Biochemist: A binder must displace water from a protein surface that mixes oily, polar and charged groups, and compensate for each one it buries. How does a 78-residue minibinder manage that on a response regulator from Caballeronia?

The target is: MVTEQWNWTQRPLKHLARVLIVDDYRGAAVATAECLSLEGIHTRVAGGCAEALEIVRHWVPDVILLDLMMPQRDGFDTARAIRESAAASGAFICAYTAKHDGFITRSPDSALFDGYFRKGASPERLVAFLRHLSFSDSKAVEAH

The starting binder is: MLKKITWEEAKEFFRRFYILLRAMGMTEPDEEDVLFVTINAVLMARRRGYEVTEKDIERLFKLADELMEKVDKELAAQ

Here is the predicted structure of the unmutated complex.
Amino acid sequence: MVTEQWNWTQRPLKHLARVLIVDDYRGAAVATAECLSLEGIHTRVAGGCAEALEIVRHWVPDVILLDLMMPQRDGFDTARAIRESAAASGAFICAYTAKHDGFITRSPDSALFDGYFRKGASPERLVAFLRHLSFSDSKAVEAH
Amino acid sequence: MLKKITWEEAKEFFRRFYILLRAMGMTEPDEEDVLFVTINAVLMARRRGYEVTEKDIERLFKLADELMEKVDKELAAQ
């Protein structure tokens, strides 16, 4: 029987343990990290691309919540750098932005991202989303 | 290898992500939920090597209510 489970990532998320939030608005990012930590999710915050890349060298996240509204298109540049990294290229990169009009689908760099979540939605909805990303592997998804 | 998405494949990405939304506890999707499902379906397809055009995206948006209703009926029949 074909399972109803579907792996939403290039890398299977068998256990969601580590989340990196990349956002130059650190106050809100830290508050979000505290909410996730109460749910048993190990969470770190980076204020920009350079800090994110330094963190992932020594602490490999399962999911990266990446704000696209950081200055100088830093969000797309950060996603590209992560995909080029040795350690974190397989992380689930989630576009985490206040814009909700579908603008990301018009970007040629949208293929760098595995998912999208609107910044400003309730913390409970974010936790539910992250927990459901831990679906079991599907052979079709992992073909290459 | 970039491959052109078929309508059946686009519907399957949409269907799968809508089922995820239902598993998250959402039972009456609003306009933001339609956007959430559609954007994520497109991103997932592109990440997996599919070419998804503006026309494909417009078709998903236009038919979202019908697609969601079909899934809801299937779930209720189980």

Structural biologist: Every structure and binding outcome here is a computational prediction, and none comes from an assay. Each step changes the binder and is compared with the parent sequence, meaning the best design so far.

Biochemist: What does M44I, in the second helix, do?

Structural biologist: It is predicted to be harmless, with no real gain, so the parent sequence stays. Isoleucine rests against target Trp8 as methionine does, suggesting that either nonpolar side chain can cover that ring. Nearby contacts with target Asp101 and Gly102 disappear at no evident cost.

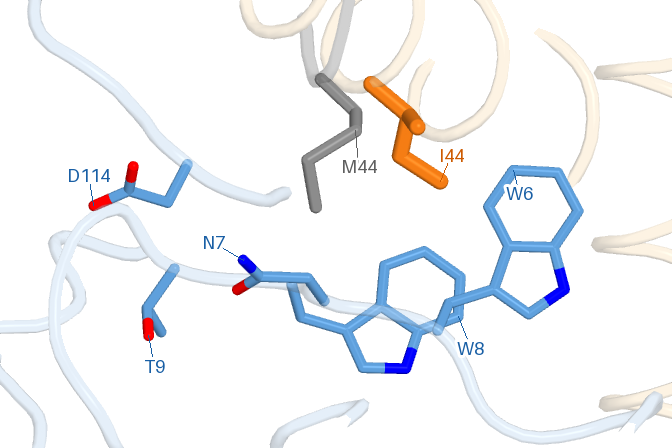
M44I near target Trp6 and Trp8, with the old side chain gray, the new one orange and target residues blue. Here and below, any dashes link polar atoms that lie close in one sampled model; a bond that most other predictions lack is treated as absent in the text.

Biochemist: And R47F, one turn along that helix?

Structural biologist: That change is predicted to be very harmful. Binder Arg47 forms a salt bridge with target Asp114, despite lying near the like charge of target Arg83. Phenylalanine cannot pair with a carboxylate, which may explain the drop, but the variant has no reliable pose to inspect.

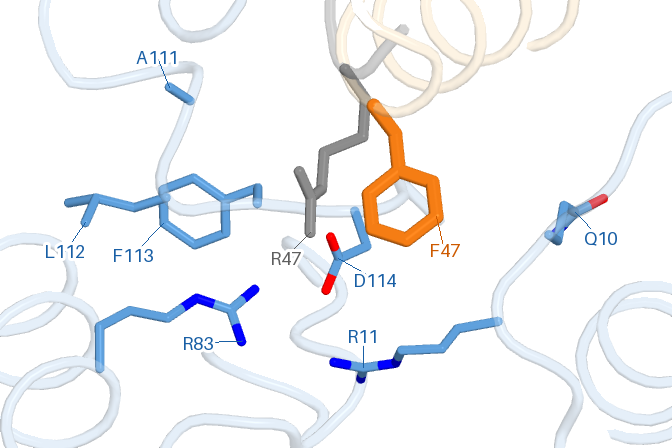
R47F with target Arg83 and Asp114.

Biochemist: What about L35D, earlier in the same helix?

Structural biologist: It is predicted to be helpful, and joins the parent sequence. Leucine lies against target His100 and Asp101, whereas aspartate keeps the His100 contact and adds a hydrogen bond to it. A polar partner plausibly suits that histidine better. A salt bridge also appears between binder Glu54 and target Arg106, and may contribute.

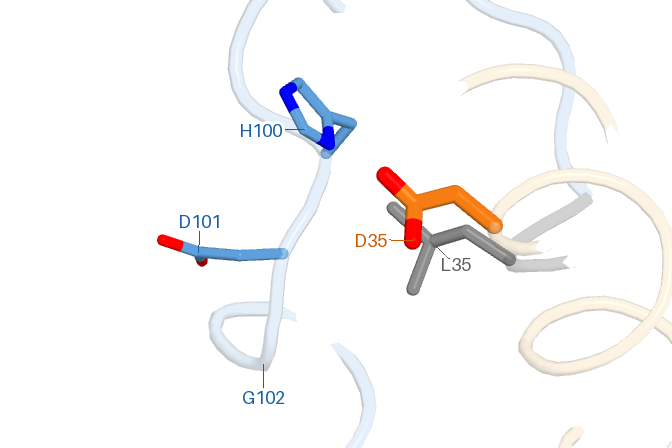
L35D beside target His100, Asp101 and Gly102.

Biochemist: How do D33Y and M44Y fare together in the second helix?

Structural biologist: The pair is predicted to be harmful. Binder Asp33 loses its salt bridge to target Arg125, and its replacement finds no lasting partner. Binder Tyr44 touches target Trp6 and Trp8, as methionine does in the parent sequence. The lost charge pair is the likelier cause, though neither change is isolated.

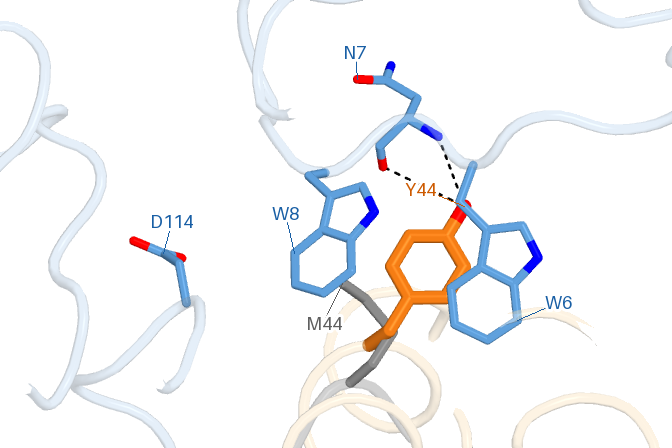
M44Y near target Trp6 and Trp8.

Biochemist: What happens with R47M?

Structural biologist: Methionine here is predicted to be harmful. It touches target Gln10 and gives up the salt bridge to target Asp114, while binder Glu54 loses its bridge to target Arg106. Both nonpolar replacements do worse than arginine, so its attraction to the aspartate probably outweighs any repulsion from target Arg83.

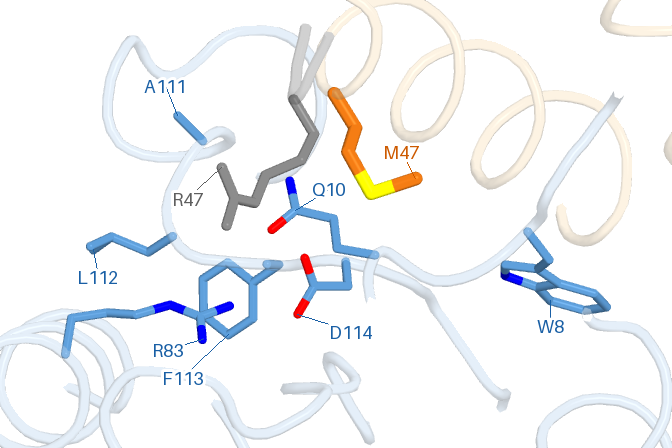
R47M among target Gln10, Arg83 and Asp114.

Biochemist: And next door, R48Y?

Structural biologist: This step is predicted to be harmful. Arginine contacts target Glu4, while tyrosine leans on target Trp8 and hydrogen-bonds to the target backbone at Asn7 and Trp8. Binder Met44 loses touch with target Trp6, but the contacts do not clearly explain the decline. Added hydrogen bonds need not improve a design.

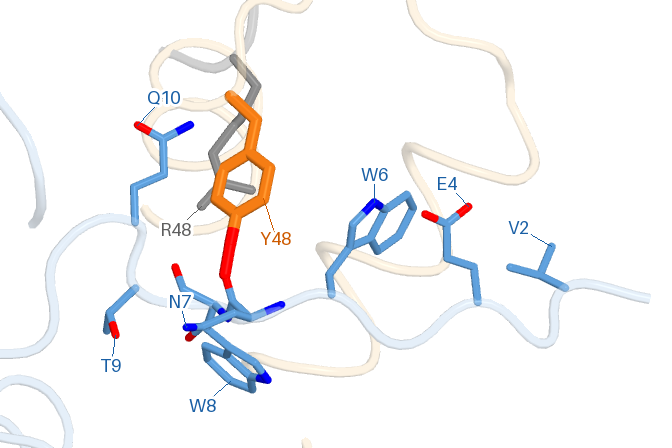
R48Y with target Glu4, Asn7 and Trp8.

Biochemist: E32R reverses a charge early in the second helix. What follows?

Structural biologist: The reversal is predicted to be harmful. Glutamate makes a salt bridge with target Arg118. The new arginine still lies against that residue, but now two positive charges sit together, so attraction presumably turns into repulsion.

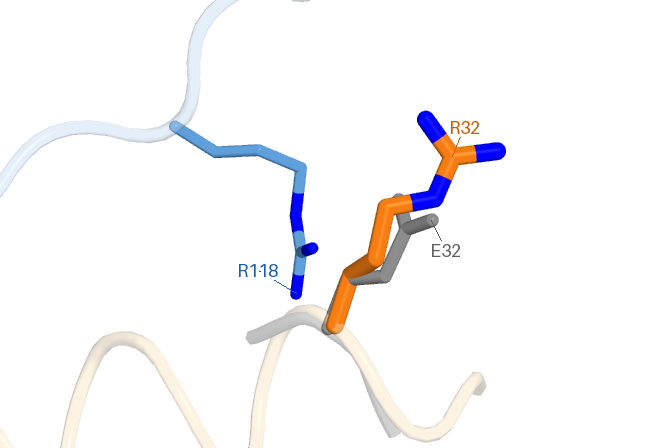
E32R beside target Arg118.

Biochemist: What about M24L in the first helix, with F36M in the second?

Structural biologist: Together they are predicted to be harmful. Binder Met24 and Phe36 both touch target Phe129, and neither replacement does. Leucine retains target Ala128, while the new methionine lies along target Tyr116 and Phe117. The hydrogen bond to target His100 also goes. Poorer coverage of a nonpolar patch is plausible, but this step cannot divide the blame.

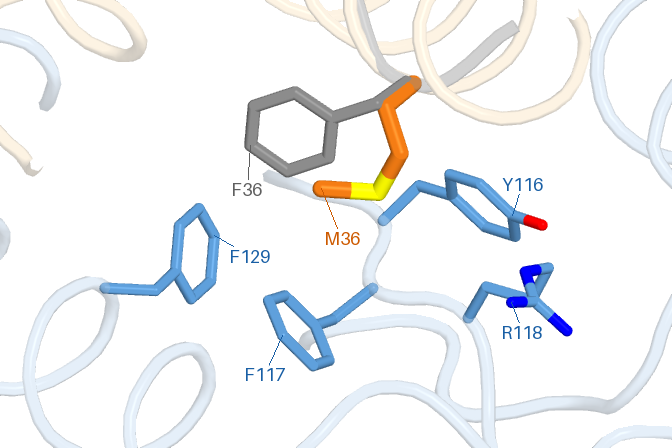
F36M among target Tyr116, Phe117 and Phe129.

Biochemist: And M24L alone?

Structural biologist: By itself it is also predicted to be harmful. Leucine meets target His132 instead of Ala128 and Phe129. The longer, unbranched methionine probably reaches a surface that leucine cannot, despite their similar hydrophobicity.

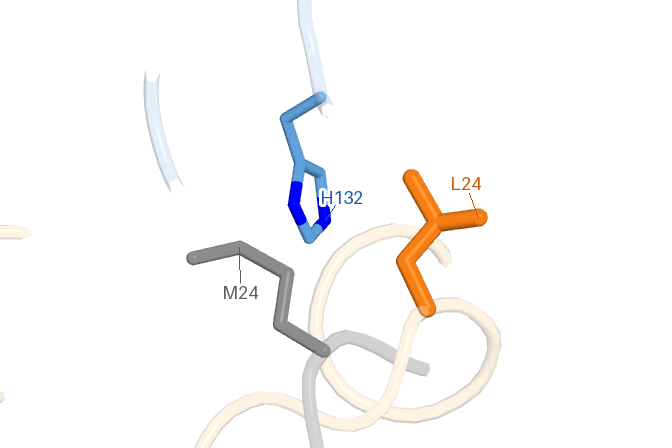
M24L near target His132, with the old binder laid onto the new pose.

Biochemist: How does F17H, in the first helix, do alongside the loop change Y50K?

Structural biologist: That combination is predicted to be harmful. Phenylalanine contacts target Trp6 and Trp8, whereas histidine only grazes Trp8. Binder position 50 has no persistent target contact either way. A polar ring might be unwelcome beside the tryptophans, or the loop change might disturb the binder itself.

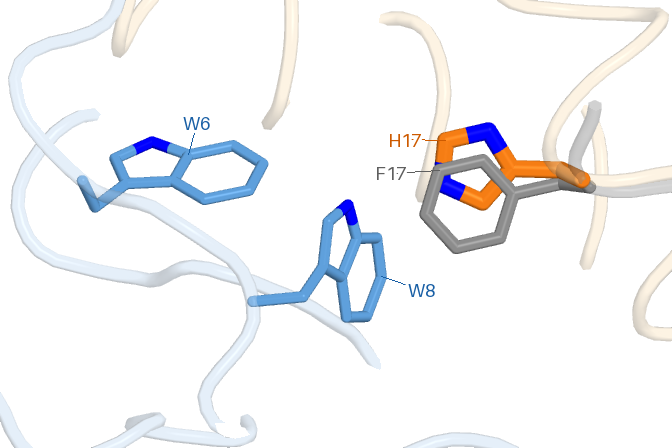
F17H beside target Trp6 and Trp8.

Biochemist: What does D35T do?

Structural biologist: Threonine is predicted to be harmful, so aspartate stays. It touches target His100 and Tyr116 but lacks the hydrogen bond to the histidine. Leucine lacks it too, which supports the inference that this bond, or the negative charge behind it, gives aspartate its advantage.

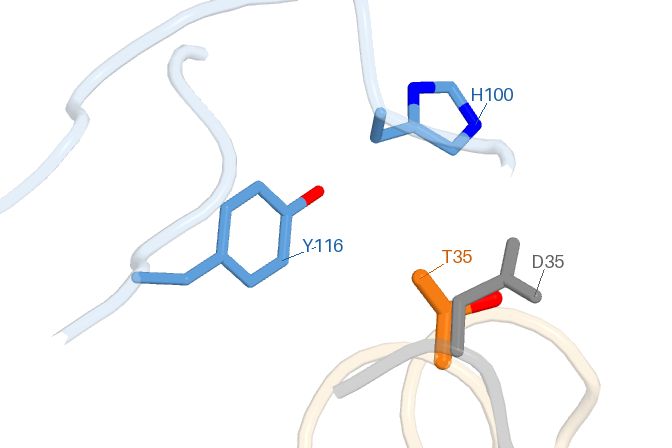
D35T with target His100 and Tyr116.

Biochemist: And M26V, in the loop after the first helix, with F61Y in the third helix?

Structural biologist: The two are predicted to be helpful together, and both enter the parent sequence. Valine only brushes target Arg125, as methionine does, and neither aromatic residue at binder position 61 holds a target contact. Binder Arg16 gains a contact with target Trp8, but the cause remains unclear, and neither change can take sole credit.

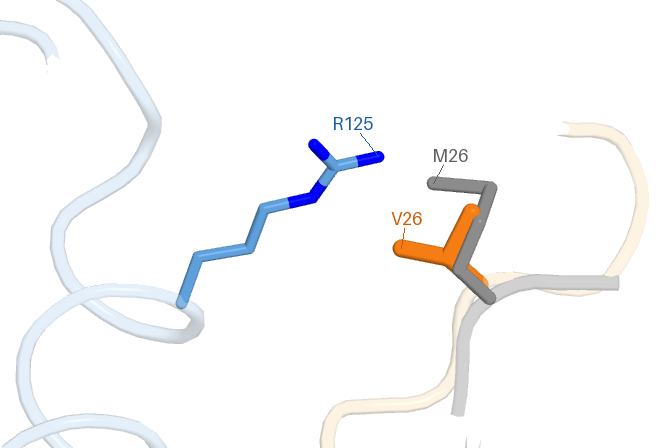
M26V near target Arg125.

Biochemist: What comes of E9V in the first helix?

Structural biologist: It is predicted to be harmless, ranking about level, and is not carried forward. Neither side chain steadily engages the target. The pose shifts, with binder Leu43 reaching target Asp114 and binder Ala23 no longer nestling against target His132, apparently without net effect.

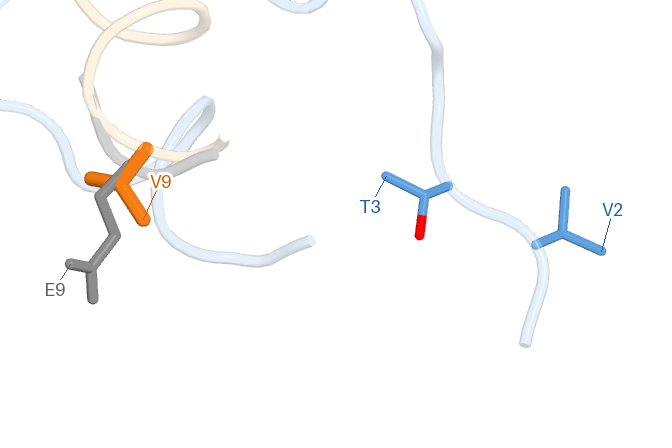
E9V with target Val2 and Thr3.

Biochemist: What about N40Y, midway along the second helix?

Structural biologist: This change is predicted to be severely harmful. Asparagine sits against target Tyr116 and hydrogen-bonds to its backbone. With tyrosine, the binder cannot be placed with confidence. A small amide probably fits this close approach, where a bulky ring would crowd the surface and forfeit the bond.

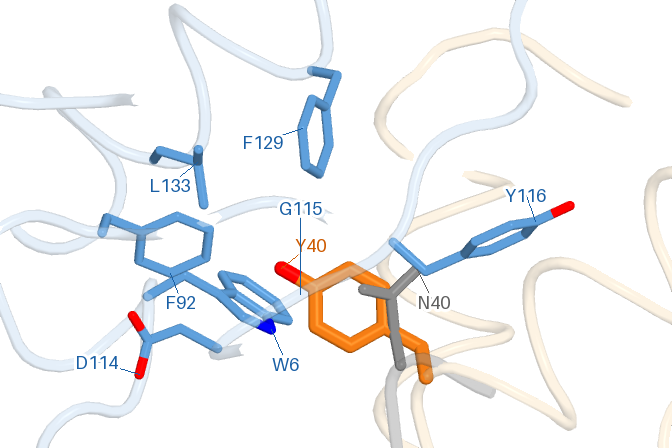
N40Y near target Gly115, Tyr116 and Phe129.

Biochemist: Suppose E8V in the first helix accompanies V26Y in the loop?

Structural biologist: The pairing is predicted to be harmful. Tyrosine turns a glancing contact with target Arg125 into closer packing and a hydrogen bond, while binder position 8 has no stable partner before or after. Binder Ala23 loses its packing against target His132, but the contacts do not settle which change costs more.

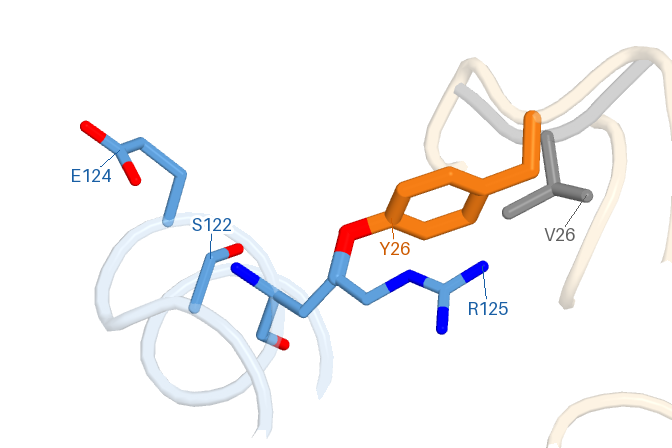
V26Y beside target Ser122, Glu124 and Arg125.

Biochemist: And R16V in the first helix, with L43Q in the second?

Structural biologist: They are predicted to be very harmful together, leaving no trustworthy pose. In the parent sequence, Arg16 touches target Trp6 and Trp8 and hydrogen-bonds to the Trp6 backbone, while binder Leu43 fits against target Ile104, Ser110 and Gly115. Valine's side chain cannot make that bond, and glutamine puts a polar group in a nonpolar residue's place. Either could be responsible.

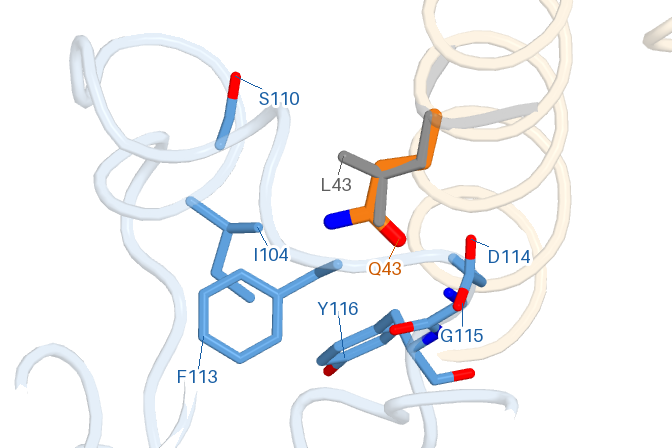
L43Q near target Ile104, Ser110 and Gly115, with the variant laid onto the earlier design's pose.

Biochemist: What does F17A do?

Structural biologist: It is predicted to be helpful, and is kept. Alanine gives up phenylalanine's contact with target Trp8 and makes no steady one of its own. Elsewhere, binder Leu43 gains target Tyr116, binder Arg46 gains target Ala111, and binder Ile57 gains target Thr105, although the salt bridge to target Arg106 goes. Removing the ring may let the other helices settle more closely. Histidine retains a ring and comes with another change, so its result does not contradict this reading.

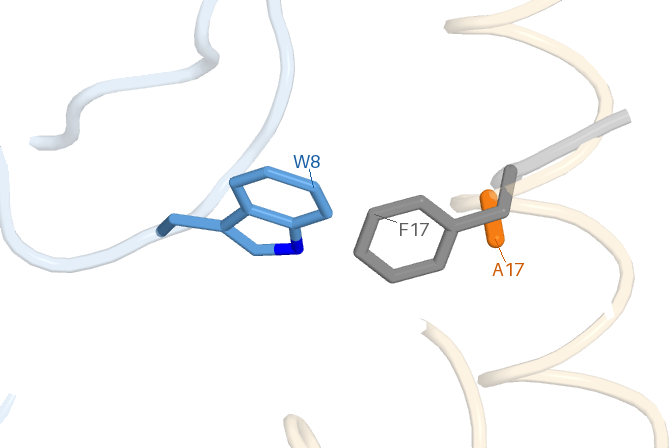
F17A beside target Trp8.

Biochemist: Which design ranks highest overall?

Structural biologist: The one carrying F17A, M26V, L35D and F61Y. It is predicted to be far better than the start, with a confidently modelled interface.

Its sequence is: MLKKITWEEAKEFFRRAYILLRAMGVTEPDEEDVDFVTINAVLMARRRGYEVTEKDIERLYKLADELMEKVDKELAAQ

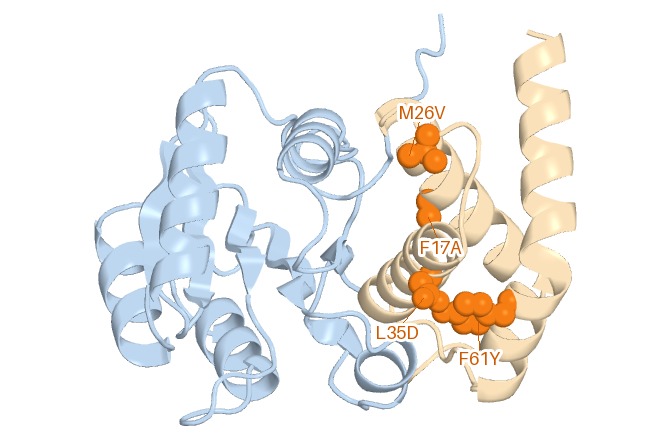
The final complex, with the target pale blue, the binder pale orange and side chains that differ from the start as orange spheres.

Biochemist: So what does this target want from a binder?

Structural biologist: The predictions favor an interface built mainly on the binder's second helix, with a small amide at Asn40 bonding to the backbone of target Tyr116. They also favor complementary charges, with binder Glu32, Asp33 and Arg47 facing target Arg118, Arg125 and Asp114, respectively.

Nonpolar side chains fill in around these. Binder Met24 and Phe36 cover target Phe129, binder Ile39 and Leu43 meet target Tyr116, and binder Leu20 and Met44 lie against target Trp8, with isoleucine tolerated at position 44. Aspartate is preferred at binder position 35, although its histidine contact is not evident in the final model, and alanine does better than phenylalanine at 17. Binder Val26 and Tyr61 are supported only as a pair.

The predictions argue against a bulky ring at binder position 40, nonpolar replacements at 47, positive charge at 32, leucine at 24 and tyrosine at 48, even though that tyrosine adds hydrogen bonds.